# Mutations in a minibinder designed against a MerR-type helix-turn-helix protein

Target, an HTH MerR-type domain-containing protein from Actinomycetota: MEAGRYLFKVGNQLQKSGEPQGEVVMDYSKNVELLEPIDLSEHLDKVELYLGQVCQIAGISKMQLDYWTNKAQIPTKGKKQRIYDIDALETVMLIKQAKDKGLNLGAAIDAARRFREAGVKTPA

Starting binder, 66 residues in two helices: DKKKLKKKLEKLLKKIIKAYVKLRRFRRAIKIYGSKEVKEAEKEMSIILKKLIKEFKKVMKEAEEQ

Predicted complex (target, then binder):
């Protein structure tokens, strides 16, 4: 099941409060022994989010996110529902930041790409 | 109440993820620019993330005691 690839299902299981489920499908922070901030950040890199969750975190509408995802060709997973990993979320938030600074969408996408590439392509 | 605690955990998790992505951006900016201002921003965001994770653990512990 594609939607079940990530282990974050809190919203789905919470709707069955009349039937307590011993197995709460946990967020990533609960699937592992998250005792220290360093360990948590390693697990945060594995977070996968649905479109609605990305919208809430990035502060943009579903229509904007759909449009940006297509225009920027942001890699996502899933056949019926897009799944964003941490890198995709970072790209969305960079585009949002550039848009907030007054760049048009095309320029914002380009700026986000260059920023992410510069951070990875250290000198050689 | 357990339902209230679960809502609080969801909110905290979103804040943690947002703070973590911001932290990643500042660390990348340090590699690019290396300015004192970016290094201070990274330090401040790291403190915020640590506080959010501590609160998340506290609420998790309260939820387990229910």
């Amino acid at each position: 099941m594609e939607a079940g690839r990530y282990l974050f299902k809190v919203g789905n299981q919470l709707q069955k409060s009349g039937e307590p489920q011993g197995e709460v499908v946990m967020d990533y922070s609960k699937n592992v022994e998250l005792l220290e901030p360093i360990d948590l950040s390693e697990h945060l890199d594995k977070v996968e989010l649905y479109l609605g969750q990305v919208c809430q975190i990035a502060g943009i509408s579903k229509m904007q996110l759909d449009y940006w995802t297509n225009k920027a060709q942001i890699p996502t997973k899933g056949k019926k529902q897009r799944i964003y990993d941490i890198d995709a979320l970072e790209t969305v938030m960079l585009i949002k930041q550039a848009k907030d600074k007054g760049l048009n969408l095309g320029a914002a996408i380009d700026a986000a790409r260059r920023f992410r590439e510069a951070g990875v392509k250290t000198p050689a | 109440d357990k339902k209230k605690l679960k809502k609080k955990l969801e909110k905290l998790l979103k804040k943690i993820i947002k703070a973590y992505v911001k932290l990643r951006r500042f660390r990348r900016a340090i590699k690019i620019y290396g300015s004192k201002e970016v290094k201070e921003a990274e330090k401040e965001m790291s403190i915020i993330l640590k506080k959010l994770i501590k609160e998340f653990k506290k609420v998790m512990k309260e939820a387990e005691e229910q």

The target site combines hydrophobic side chains (Leu44, Leu49, Ile57, Ile86, Met93, Leu94, Phe115) with an acidic cluster (Asp45, Asp87, Glu90). The binder meets it mainly through helix 1. All structures and binding effects described here come from computation rather than experiment. Each variant is built on and compared with the current lead, initially the starting binder, and all mutations are in the binder.

## Leu13Met + Arg28Lys + Phe56Tyr

Leu13 rests on target Phe8, while Arg28 pairs with target Glu90 and reaches the Phe115–Gly119 segment. Phe56 has no steady partner. The calculation strongly disfavors the variant. It yields no reliable binding mode, so no single mutation can be blamed.

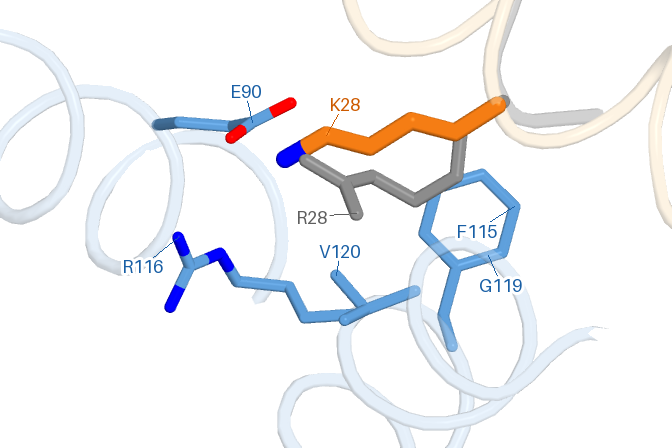
Arg28Lys overlaid on the earlier pose near target Glu90, Phe115 and Arg116, with the old side chain gray, the new one orange and target residues blue. Here and below, any dashes link polar atoms that lie close in one sampled model; the text goes by what most predictions agree on, which may be fewer bonds.

## Lys14Leu + Tyr20His + Lys39Met

Lys14 hydrogen-bonds to target Gln56 and touches Ile57. Tyr20 lies against target Leu44 and Ile86 and hydrogen-bonds to Asp45, while Lys39 makes no lasting contact. The modelled interface improves, and this variant becomes the current lead. Leu14 covers target Gln53, Gln56 and Ile57, His20 keeps the Asp45 bond, and Met39 stays clear. Nonpolar packing at position 14 may contribute, although it is not isolated.

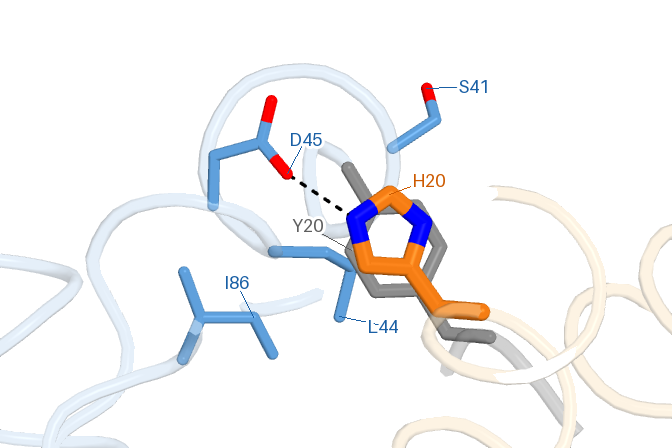
Tyr20His beside target Leu44, Asp45 and Ile86.

## Leu14Ala + His20Met + Arg24His

Leu14 and His20 make the contacts just described, and Arg24 forms salt bridges with target Asp45, Asp87 and Glu90. The modelled interface deteriorates sharply, leaving no credible pose. Alanine offers less packing, methionine is a poor hydrogen-bond partner, and histidine is short and usually neutral; any of these could matter.

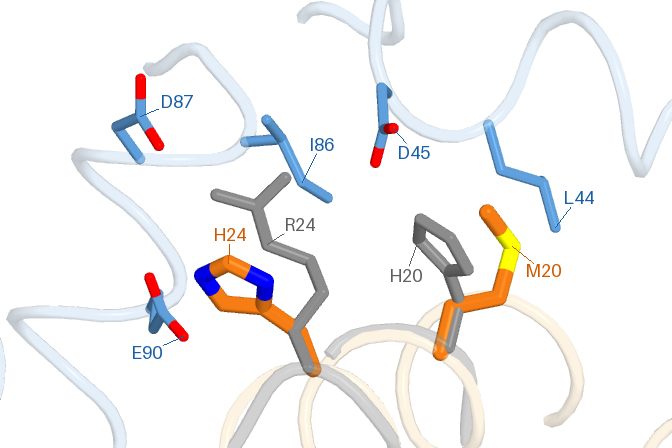
Arg24His and His20Met overlaid on the earlier pose near target Asp45, Asp87 and Glu90.

## Leu13Met + Arg28Lys

Leu13 now touches target Leu7, and Arg28 bridges to target Glu90 but lies near the like-charged Arg116. This pair is favored by the calculation and is carried forward. In a shifted pose, Met13 only grazes the target, while Lys28 gives up the salt bridge and hydrogen-bonds to the backbone of target Phe115, Arg116 and Ala118. Its ammonium group plausibly suits the exposed carbonyls at this helix end. The first variant's loss may therefore reflect Phe56Tyr or its different background.

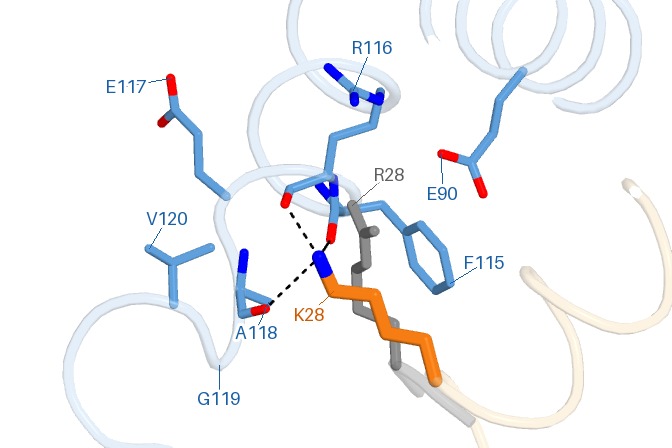
Arg28Lys with target Glu90, Phe115, Arg116 and Ala118.

## Ile32Val + Phe56Tyr + Lys61Arg

Ile32 contacts target Ala118, Phe56 brushes target Tyr28, and Lys61 has no steady partner. The calculation disfavors the combination. Val32 retains its contact, Tyr56 settles against target Tyr28, and Arg61 remains free. Binder Lys28 loses its packing on target Ala118, but the contacts offer no clear explanation.

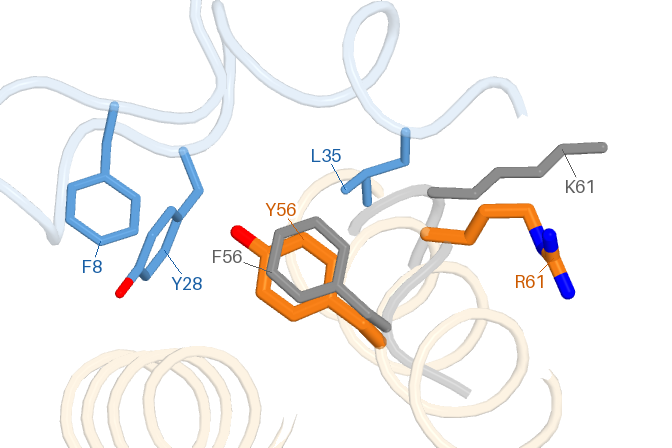
Phe56Tyr and Lys61Arg with target Phe8, Tyr28 and Leu35.

## Lys18Arg + Phe56Tyr

Lys18 leans on target Ile57, and Phe56 only skims target Tyr28. Here the modelled interface deteriorates severely, with no dependable pose. Phe56Tyr recurs among disfavored variants, which casts suspicion on the added hydroxyl without proving it responsible.

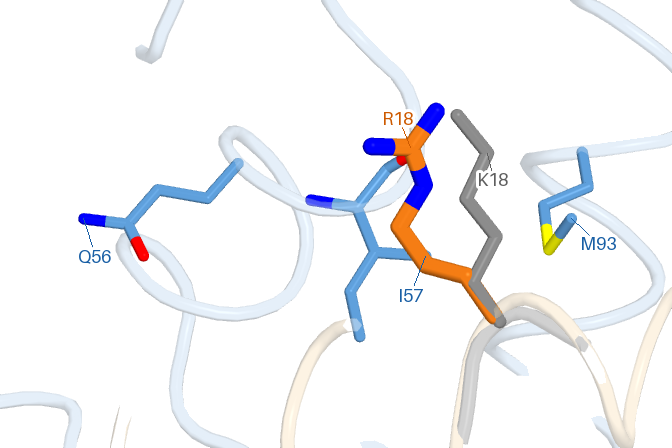
Lys18Arg overlaid on the earlier pose near target Gln56, Ile57 and Met93.

## Lys3Arg + Lys31Arg

Neither lysine has a lasting target contact. The prediction is essentially unchanged, and the current lead stays. Arg3 remains free and Arg31 just reaches target Gly119, as might be expected of charge-preserving mutations outside the core.

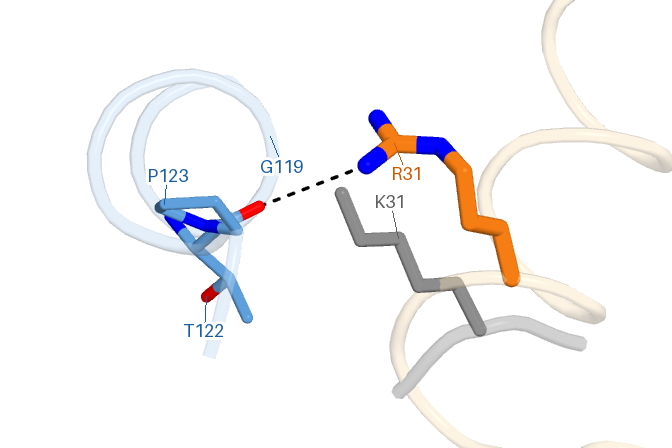
Lys31Arg near target Gly119, Thr122 and Pro123.

## Arg24His + Phe56Trp

Arg24 engages the target's acidic cluster and Ile86, whereas Phe56 sits at the margin by target Tyr28. The variant is heavily disfavored by the calculation and cannot be placed with confidence. Histidine probably lacks the reach and charge to span the cluster, though the larger ring at position 56 could also contribute.

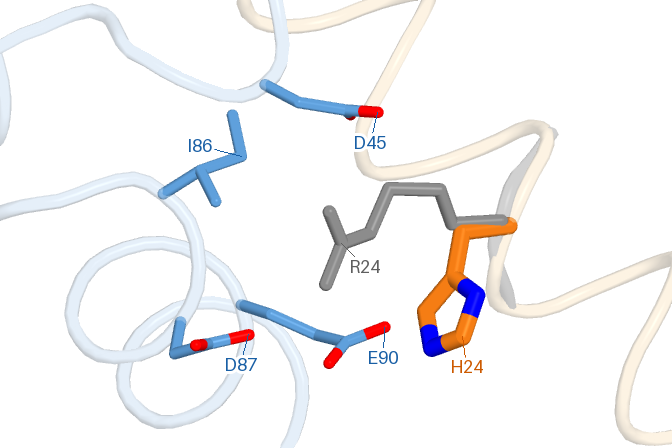
Arg24His overlaid on the earlier pose near target Asp45, Asp87 and Glu90.

## Ile17Leu + Arg24Glu + Lys28Arg

Ile17 nestles against target Val47, Leu49 and Ile57, Arg24 binds the acidic cluster, and Lys28 bonds to the target backbone around Arg116. A large deterioration of the modelled interface follows, and no trustworthy pose emerges. Repulsion between Glu24 and the target carboxylates is the simplest inference, but the other mutations also alter interface residues.

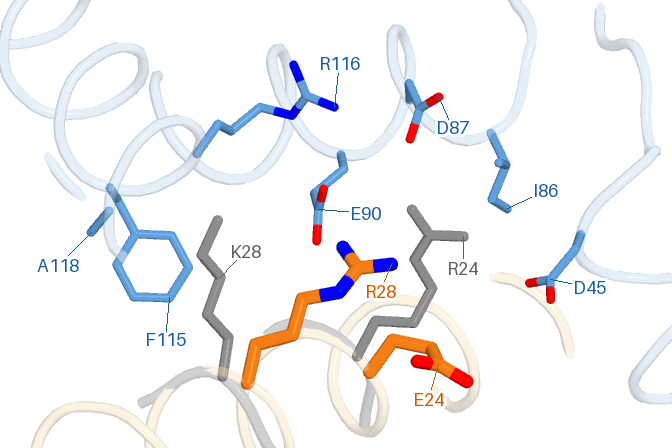
Lys28Arg and Arg24Glu overlaid on the earlier pose near target Asp45, Asp87, Glu90 and Arg116.

## Lys28Asn + Phe56Trp

Lys28 hydrogen-bonds to the backbone of target Phe115, Arg116 and Ala118, and Phe56 lightly touches target Tyr28. The calculation shows little difference, so neither mutation is kept. Asn28 retains the bond to target Phe115, and Trp56 finds no steady partner. A neutral donor apparently suffices at position 28, and tolerance of Trp56 here points to Arg24His as the earlier liability.

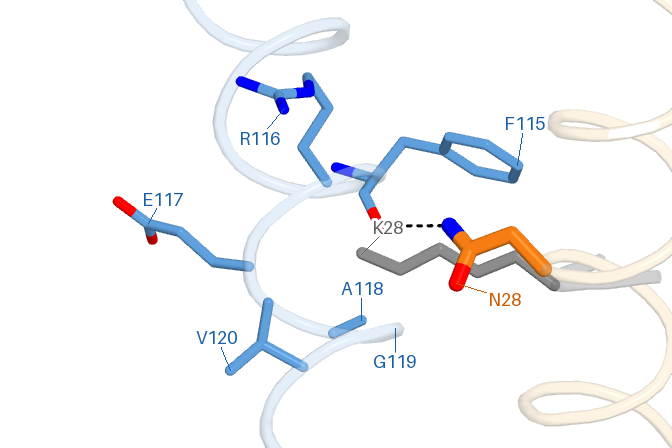
Lys28Asn with target Phe115, Arg116 and Ala118.

## His20Tyr + Arg24Leu + Lys57Thr

His20 contacts target Leu44 and Asp45, Arg24 pairs with the acidic cluster, and Lys57 has no steady partner. The calculation weighs strongly against this variant, giving no reliable complex. Because the starting binder accommodates Tyr20, loss of the Arg24 salt bridges is the likelier cause.

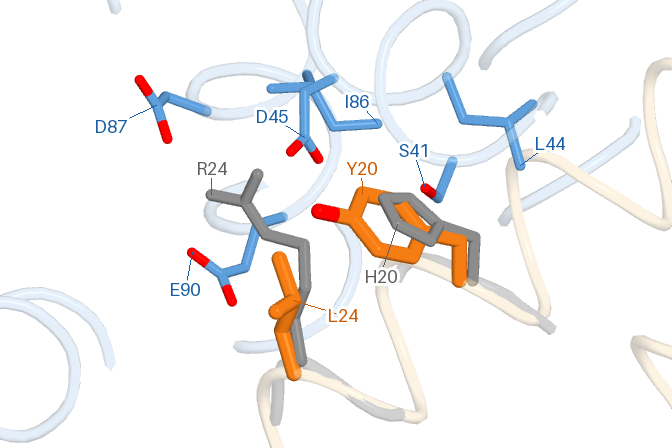
His20Tyr and Arg24Leu overlaid on the earlier pose near target Leu44, Asp45, Asp87 and Glu90.

## Arg24Met + Phe56Ile

Arg24 spans target Asp45, Asp87 and Glu90, while Phe56 makes only glancing contact with target Tyr28. The modelled interface deteriorates greatly, and the binder's placement becomes uncertain. Methionine is long but uncharged, suggesting that length alone cannot replace arginine, although Phe56Ile is not tested separately.

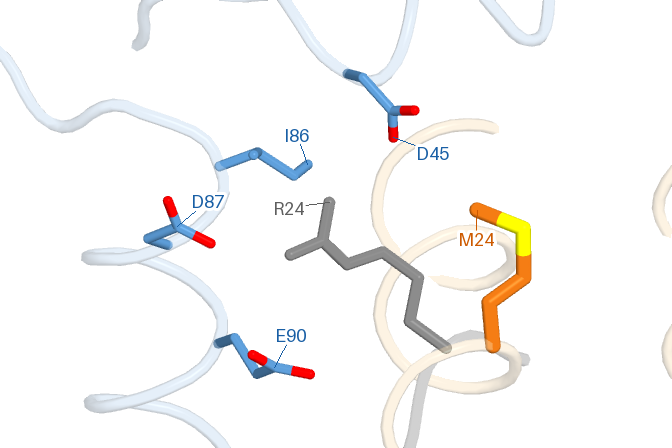
Arg24Met overlaid on the earlier pose near target Asp45, Asp87 and Glu90.

## Leu14Met + Ile17Leu

Leu14 and Ile17 flank target Ile57, the former also touching Gln53 and Gln56, the latter Val47 and Leu49. The pair is strongly disfavored by the calculation. The pose shifts: Met14 keeps only target Ile57, Leu17 loses target Leu49, and binder Lys28 loses its bonds to the target backbone. Side-chain shape, beyond hydrophobicity, seems to position the whole helix.

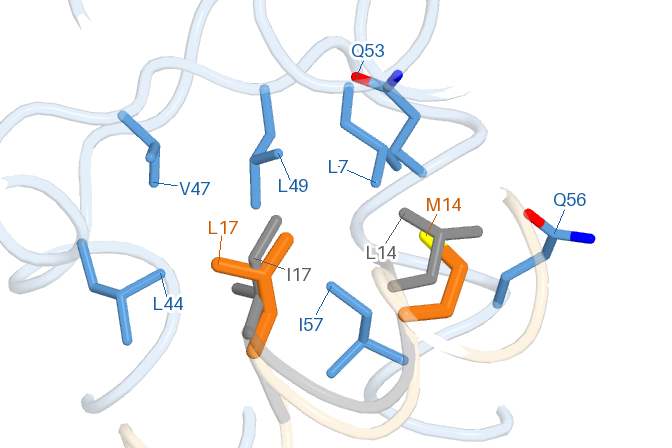
Ile17Leu and Leu14Met with target Val47, Leu49, Gln56 and Ile57.

## Lys57Ala + Glu64Lys

Both residues lie on helix 2 without steady target contacts. The modelled interface holds about level, and the current lead is retained. The pose moves, but neither new side chain gains a partner, consistent with peripheral roles.

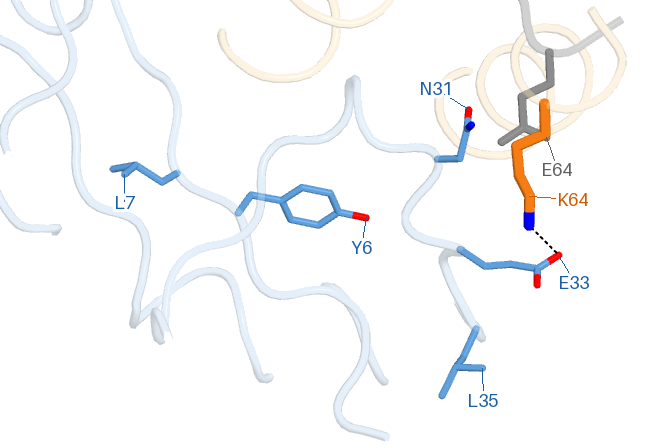
Glu64Lys with target Tyr6, Leu7, Glu33 and Leu35.

## Ile17Tyr + Glu64Tyr

Ile17 fits among target Val47, Leu49 and Ile57, whereas Glu64 has no lasting contact. The calculation disfavors these mutations by a wide margin and finds no convincing pose. A bulky, polar-tipped ring probably fits poorly in the aliphatic pocket around position 17.

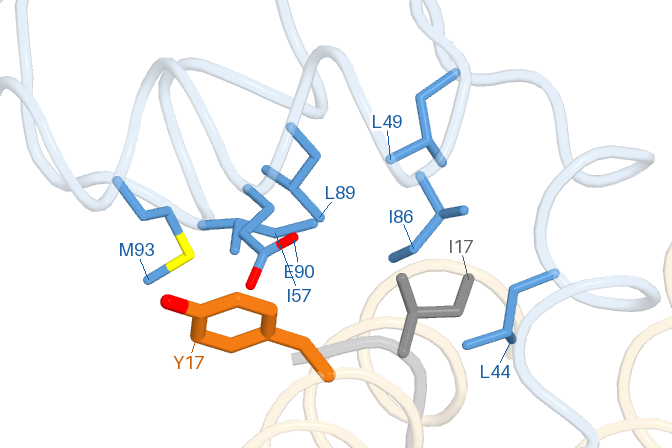
Ile17Tyr overlaid on the earlier pose near target Leu44, Leu49 and Ile57.

## Arg25Ile + Glu64Lys

Arg25 lies across target Leu94 and Phe115 and hydrogen-bonds to Gln97, while Glu64 is unengaged. The modelled interface improves, making this variant the current lead. In a shifted pose, Ile25 packs against target Glu90, Leu94 and Phe115, and binder Tyr33 joins it on Phe115. Lys64 remains free and accompanied no gain earlier, so a better nonpolar match at position 25 is the probable reason.

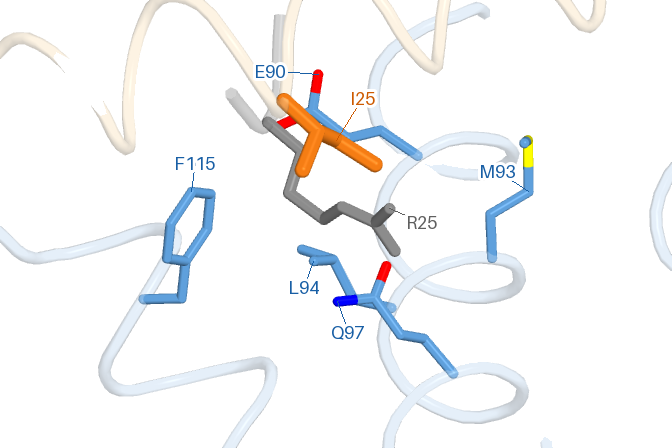
Arg25Ile with target Glu90, Leu94, Gln97 and Phe115.

## Lys18Arg + Ser46Thr

Lys18 touches target Ile57, and Ser46 has no steady partner. The calculation is largely indifferent, and neither mutation is adopted. Despite a shift in pose, Arg18 keeps the same contact and Thr46 makes none. Arginine is tolerated in this background, adding to the suspicion on Phe56Tyr.

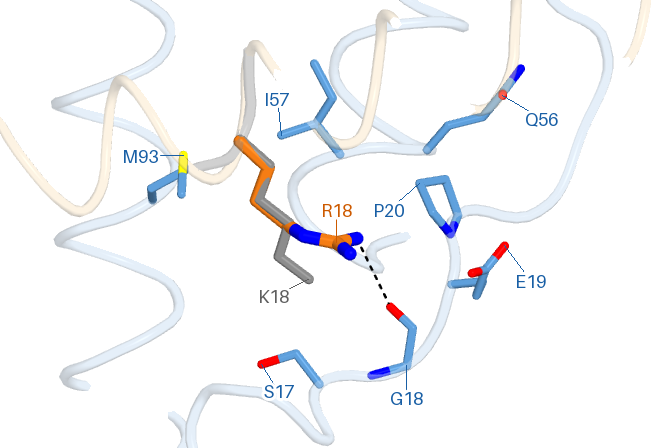
Lys18Arg near target Gln56, Ile57 and Met93, with the old binder overlaid on the new pose.

## Final design and what the predictions favor

The best design carries Leu13Met + Lys14Leu + Tyr20His + Arg25Ile + Arg28Lys + Lys39Met + Glu64Lys. The calculation strongly favors it over the starting binder and models its interface with confidence.

Final sequence: DKKKLKKKLEKLMLKIIKAHVKLRIFRKAIKIYGSKEVMEAEKEMSIILKKLIKEFKKVMKEAKEQ

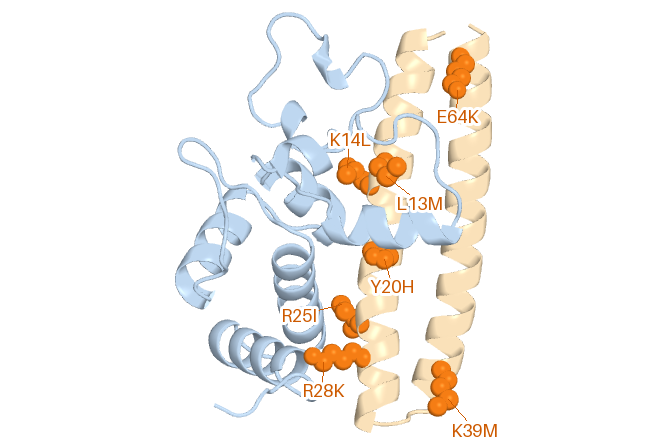
The final complex, with the target pale blue, the binder pale orange and side chains that differ from the start as orange spheres.

The predictions favor a helix with a charged anchor between nonpolar patches. Binder Arg24 serves the target's Asp45, Asp87 and Glu90, and every variant replacing it is strongly disfavored, though always alongside other mutations. On one side, binder Leu14 and Ile17 supply closely fitting aliphatic groups around target Ile57. On the other, binder Val21 and Ile25 cover target Met93, Leu94 and Phe115. Position 20 suits a ring that can hydrogen-bond to target Asp45, and position 28 a donor, lysine or asparagine, for the target backbone near Phe115. Met13 rests on target Phe8 and Met26, though its own benefit is not isolated.

The predictions argue against neutral or acidic residues at binder position 24, against reshaping the side chains at 14 and 17, and, less directly, against tyrosine at 56.